# Reading an antibody interface with a CsbD-like protein

The target is a CsbD-like domain-containing protein from Streptococcaceae.

Target sequence: MSEEKFNAKRDQVSGKIKETVGHLTDDKSLEAEGKAEHAKGKIAEVIDEAKDSIKGFVDHLSGKDKKE

Starting antibody Fv, with VH and VL each numbered sequentially: VH: QITLKESGPTLVKPTQTLTLTCTVSGFSLTSYFVNWIRQPPGKALEWLGVISYNGKTLYNAAFMSRLTITKDNSKNQVVLTMNNMDPVDTATYYCARPISIITFGLLLYWGQGTLVTVSS VL: DIQMTQSPSSLSASVGDRVTITCKASQDIVYNLAWYQQKPGKAPKLLIYDASNRATGVPDRFSGSGYGTDFTFTISSLQPEDIATYFCQQFADTNPTFGQGTKLEIK

All structures and outcomes here are computed predictions, and none has been measured in an experiment.

## CDR-H1 and CDR-H2

Is the VH F33Y candidate expected to outperform the starting design at binding? Prediction: no, it underperforms.

VH F33, in CDR-H1, rests against target L24 and T25 at the end of a helix. Tyrosine adds only a hydroxyl, yet the candidate cannot be placed on the target with confidence. The extra polar group may be hard to accommodate beside the target's leucine.

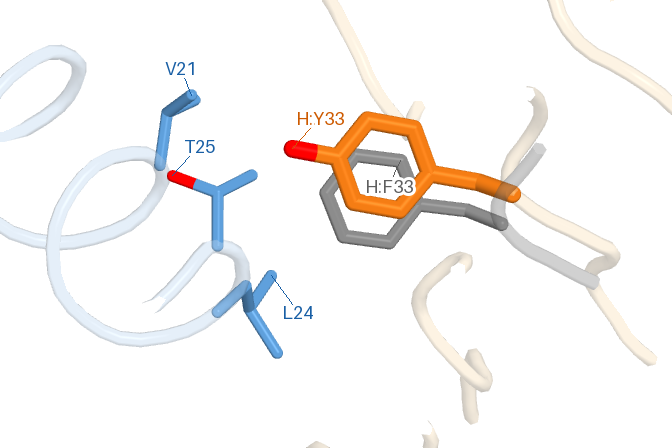
VH F33Y near target V21, L24 and T25, with the old side chain in gray, the new one in orange and target residues in blue. Throughout, dashed lines are the polar contacts of just the one model drawn; the text follows the consensus of the predictions, so the two can differ.

Would VH F33G make any difference to predicted binding? Prediction: yes, it binds far more weakly than the starting design.

Glycine removes the ring that covers target L24 and T25, and no reliable pose emerges. That nonpolar cover is probably an important part of the grip.

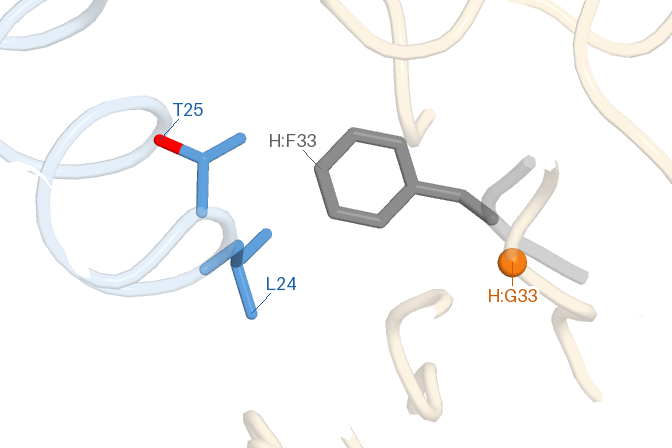
VH F33G beside target L24 and T25.

Is the VH S52M candidate predicted to bind more strongly than the start? Prediction: no, it appears to bind more weakly.

VH S52, in CDR-H2, sits against target L24 and hydrogen-bonds to its backbone. Methionine has no hydroxyl to make that bond and needs more room. Either could matter, though the candidate's placement is too uncertain to say.

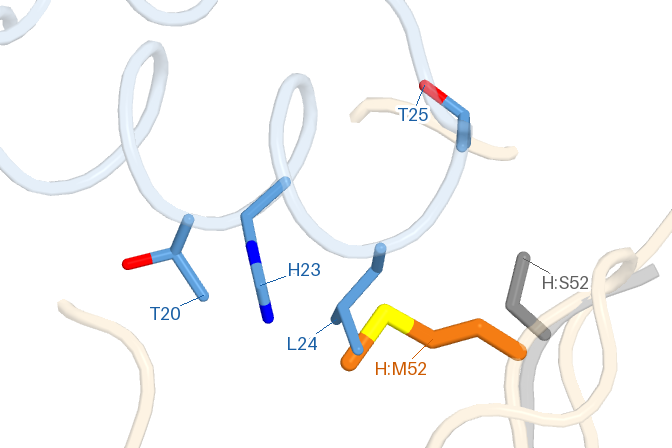
VH S52M, overlaid on the earlier design's pose, with target T20, H23, L24 and T25.

Weaker or stronger in the model: the binder with VH F33N? Prediction: much weaker than the start.

A short polar amide replaces the ring against target L24 and T25, leaving no dependable pose. This again suggests a need for a hydrophobic side chain.

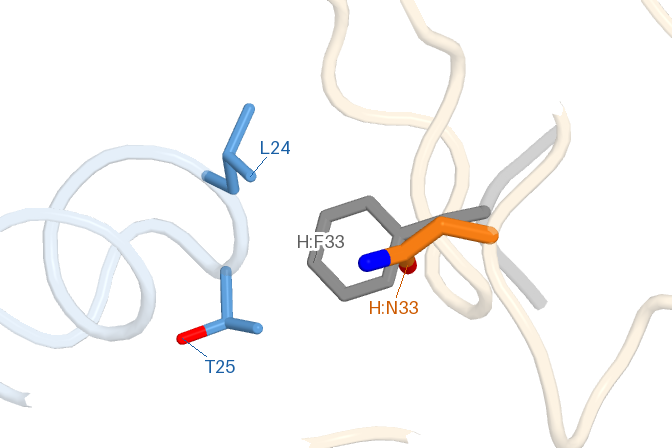
VH F33N next to target L24 and T25.

Is VH N54T worth pursuing for predicted binding? Prediction: yes, it binds better than the start.

In CDR-H2, VH N54 touches target T25 and hydrogen-bonds to target D26 and the L24 backbone. Threonine keeps the backbone bond and the T25 contact, but trades the bond to D26 for packing against it. Its compact, branched shape may fit this helix end better. The candidate becomes the best design so far, and VH N54T is carried forward.

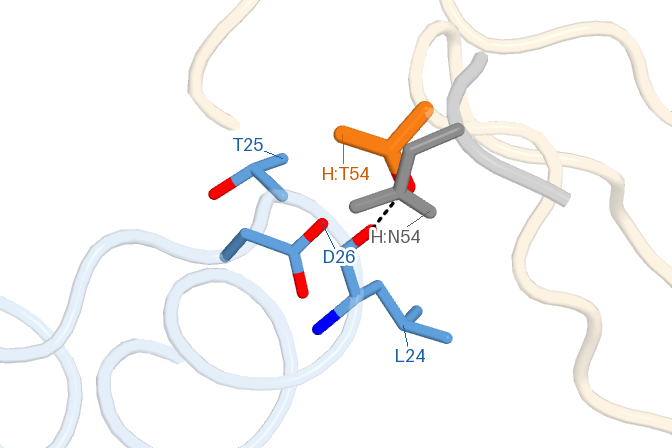
VH N54T with target L24, T25 and D26.

Does adding VH F33L beat the best design so far at modelled binding? Prediction: no, they perform alike.

Where phenylalanine covers target L24 and T25, leucine only grazes L24, and VH L58 loses its own contact with that residue. The thinner contacts do not explain the tie, though leucine's hydrophobic character may be enough. VH F33 stays.

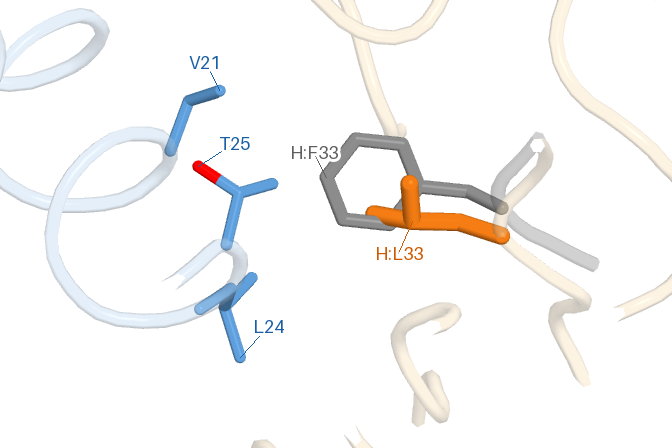
VH F33L near target V21, L24 and T25.

## The VL loops and CDR-H3

Would VL V30E change how the best design so far is expected to bind? Prediction: yes, it binds far more weakly.

VL V30, in CDR-L1, nestles against target K9, R10 and V13. Glutamate might seem a natural partner for two basic residues, but the candidate has no trustworthy pose. Valine probably uses the hydrocarbon stems of those side chains, together with V13, as a nonpolar surface.

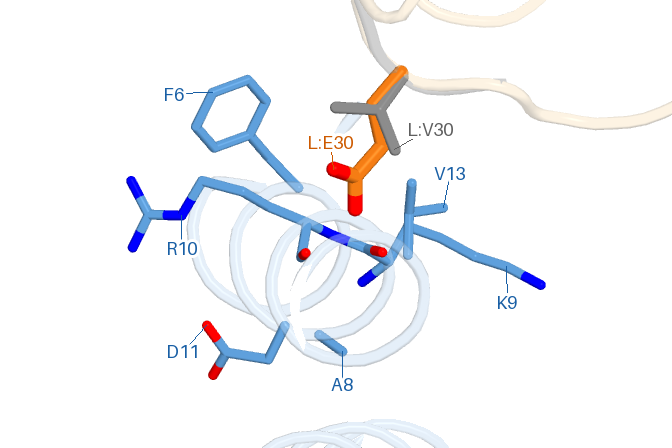
VL V30E, overlaid on the earlier design's pose, with target residues including F6, K9, R10 and V13.

Is the VH I102V candidate predicted to bind more strongly? Prediction: no, it appears comparable.

VH I102, in CDR-H3, only brushes target V21, and valine does the same with one carbon fewer. There seems to be little packing to lose, and the mutation is not kept.

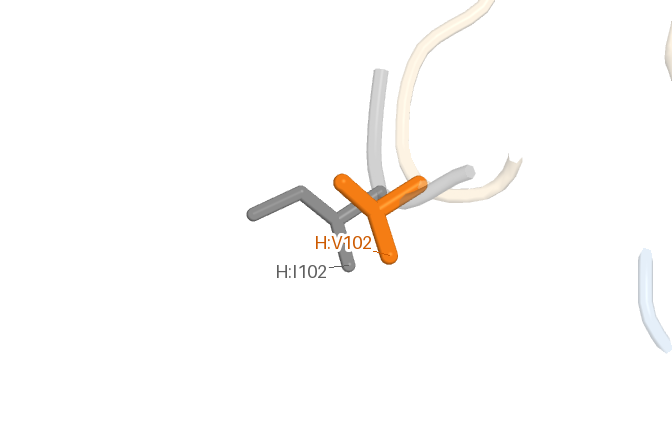
VH I102V, with no target residue near enough to draw.

Weaker or stronger, as computed: the binder with VL A92D? Prediction: far weaker.

The methyl group of VL A92, in CDR-L3, lies against target V13. With aspartate, the complex cannot be modelled confidently. Pressing a larger, charged group onto a valine is likely to be costly.

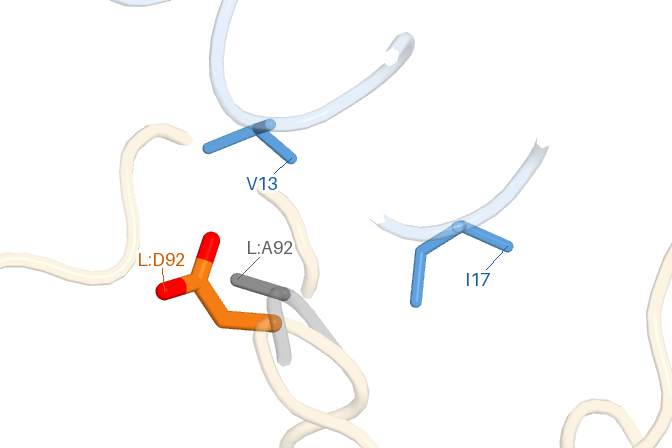
VL A92D beside target V13 and I17.

Is VH I102E worth pursuing for predicted binding? Prediction: yes, it binds better.

Glutamate, like isoleucine, makes only a glancing contact with target V21. The new contacts appear elsewhere, as VL V30 and VL Y31 both meet target F6. The Fv may settle a little differently, but the local contacts do not show why. VH N54T/I102E is now the best design so far.

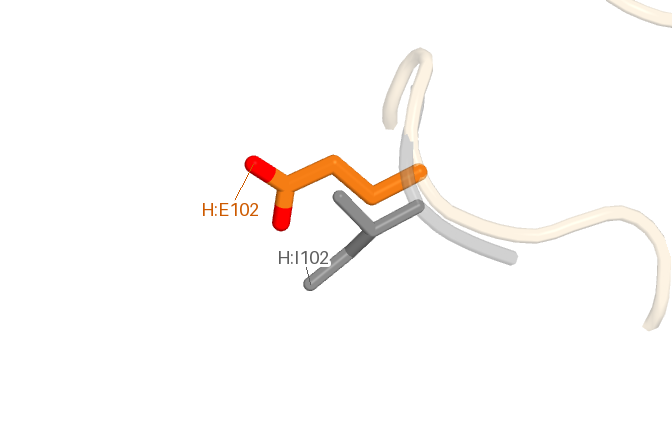
VH I102E, with no target residue close enough to show.

Is the VL V30D candidate expected to bind better than this updated design? Prediction: no, it underperforms by a wide margin.

VL V30 now touches target F6 as well as K9, R10 and V13. Aspartate is close to valine in size, yet yields no reliable pose. Taken with the glutamate result, this points to charge or polarity as a problem here.

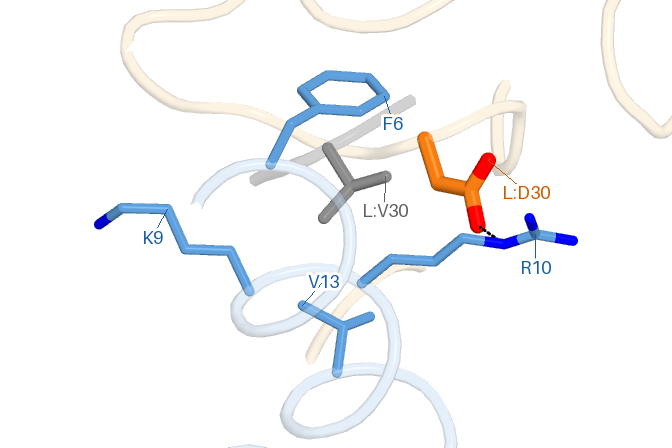
VL V30D among target F6, K9, R10 and V13.

## CDR-H2 alongside CDR-L1 and CDR-L3

Would VH Y53Q/VL V30E alter predicted binding? Prediction: yes, the pair binds far more weakly than the best design so far.

The mutations replace a ring that leans on target T25 and the valine lying among target F6, K9, R10 and V13. The resulting pose is uncertain. VL V30E was very damaging alone and could account for the drop, so the effect of VH Y53Q remains unknown.

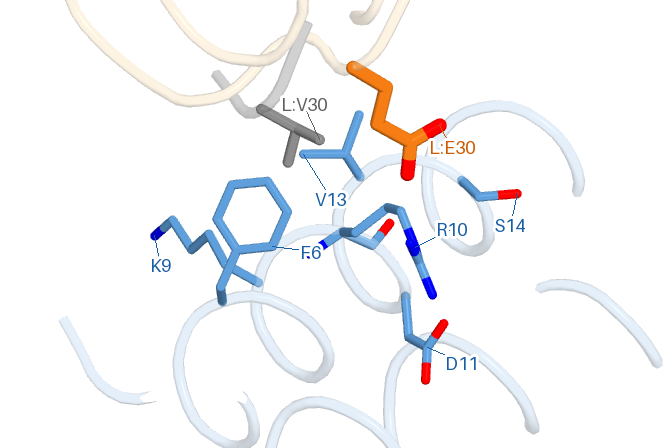
VL V30E with target residues including F6, K9, R10 and V13.

Is the VL A92N/T94W candidate predicted to bind more strongly? Prediction: no, it appears much weaker.

In CDR-L3, VL A92 meets target V13, while VL T94 meets target K16 and T20. Both side chains grow, and no convincing arrangement with the target emerges. Crowding against the helix is plausible, but the two mutations' effects cannot be separated.

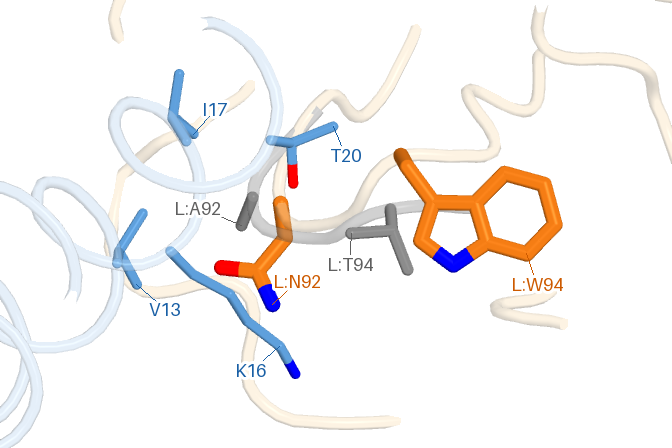
VL A92N/T94W near target V13, K16, I17 and T20.

Weaker or stronger in the model: the binder with VH T57V? Prediction: neither.

This CDR-H2 mutation swaps a hydroxyl for a methyl while preserving the shape. Both side chains scarcely reach target L24, which probably explains the indifference. VH T57 is retained.

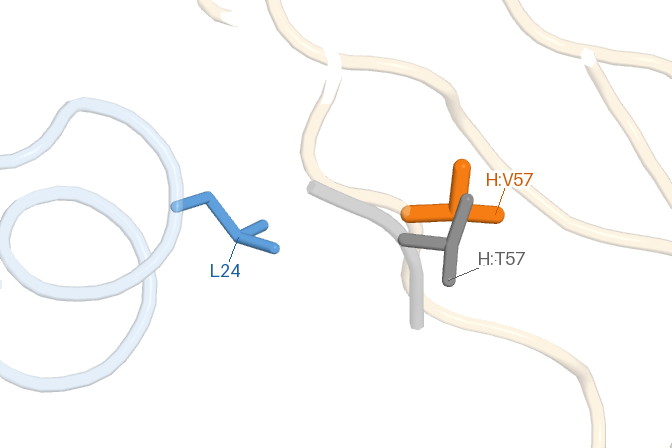
VH T57V beside target L24.

Is VL A92W worth pursuing for predicted binding? Prediction: no, it binds far worse.

Tryptophan puts a double ring where a methyl meets target V13, and the pose becomes unreliable. Since both a charged and a bulky aromatic replacement fare badly, the position probably has room only for something small.

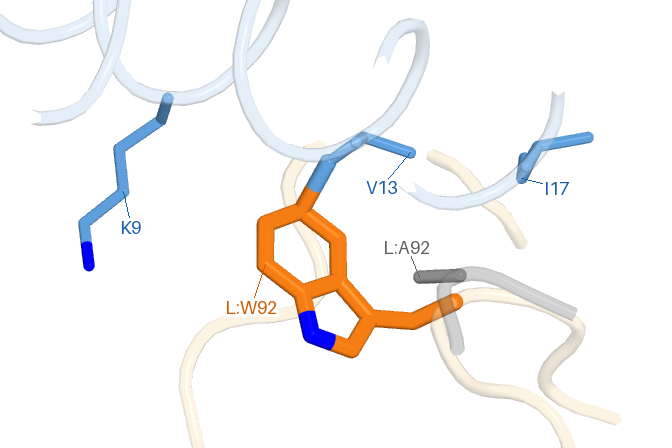
VL A92W with target K9, V13 and I17.

Does VL V30I outperform the best design so far at modelled binding? Prediction: no, it underperforms.

Isoleucine keeps the contacts with target K9, R10 and V13 but loses the one with F6. The setback is smaller than with the acidic residues, suggesting that nonpolar character helps and that valine's exact size matters too.

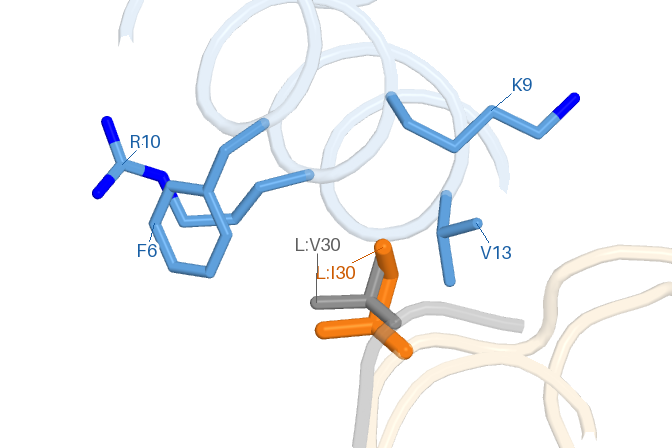
VL V30I among target F6, K9, R10 and V13.

Would VH Y53T/VL F91Y shift predicted binding relative to the best design so far? Prediction: yes, the pair binds more strongly.

VH Y53 rests on target T25, whereas threonine hardly reaches it. At VL position 91, in CDR-L3, both phenylalanine and tyrosine just skim target I17. These contacts do not explain the gain, and neither mutation is tested alone. Both are carried forward.

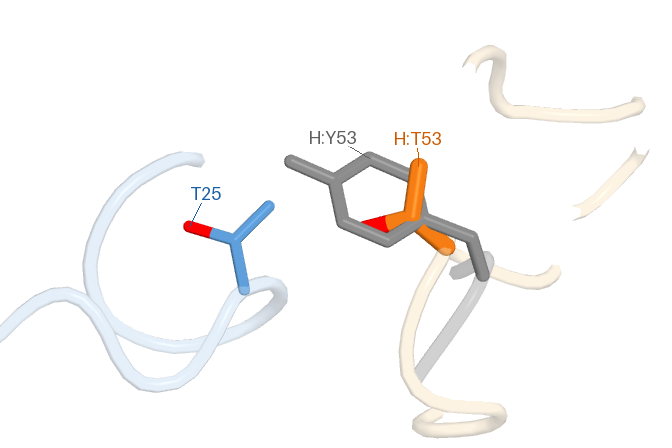
VH Y53T beside target T25.

## The whole interface

The best design overall combines VH Y53T/N54T/I102E with VL F91Y. It is predicted to bind far better than the start, with moderate confidence in the modelled interface.

Final sequence: VH: QITLKESGPTLVKPTQTLTLTCTVSGFSLTSYFVNWIRQPPGKALEWLGVISTTGKTLYNAAFMSRLTITKDNSKNQVVLTMNNMDPVDTATYYCARPISIETFGLLLYWGQGTLVTVSS VL: DIQMTQSPSSLSASVGDRVTITCKASQDIVYNLAWYQQKPGKAPKLLIYDASNRATGVPDRFSGSGYGTDFTFTISSLQPEDIATYFCQQYADTNPTFGQGTKLEIK

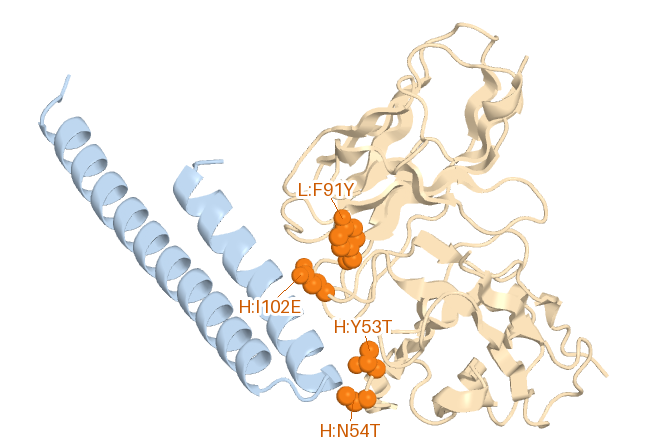
The final complex, with the target in pale blue, the binder in pale orange and side chains that differ from the start as orange spheres.

## What this target wants from a binder

Around target L24 and T25, the predictions favor hydrophobic cover bordered by compact hydrogen-bonding residues. VH F33 and L58 supply the cover. Leucine is tolerated at VH 33, while tyrosine and especially glycine or asparagine are disfavored. VH S52 and T54 bond to the target L24 backbone, with serine preferred over methionine and threonine over asparagine. VH K56, never varied, adds a bond to the target H23 backbone and a salt bridge to target D26.

Along the helix, the predictions favor small nonpolar side chains against target V13: valine at VL 30 and alanine at VL 92. Around them, VL Y31 and framework Y67 meet target F6, VL D28 meets target K9, and VL T94 meets target T20. At the fringe, they favor VH E102 and the pairing of VH T53 with VL Y91, although these make little direct contact.

The clearest things to avoid, by these predictions, are acidic residues at VL 30 or 92, despite the target's basic residues nearby, extra bulk at either position, and the loss of hydrophobic cover at VH 33.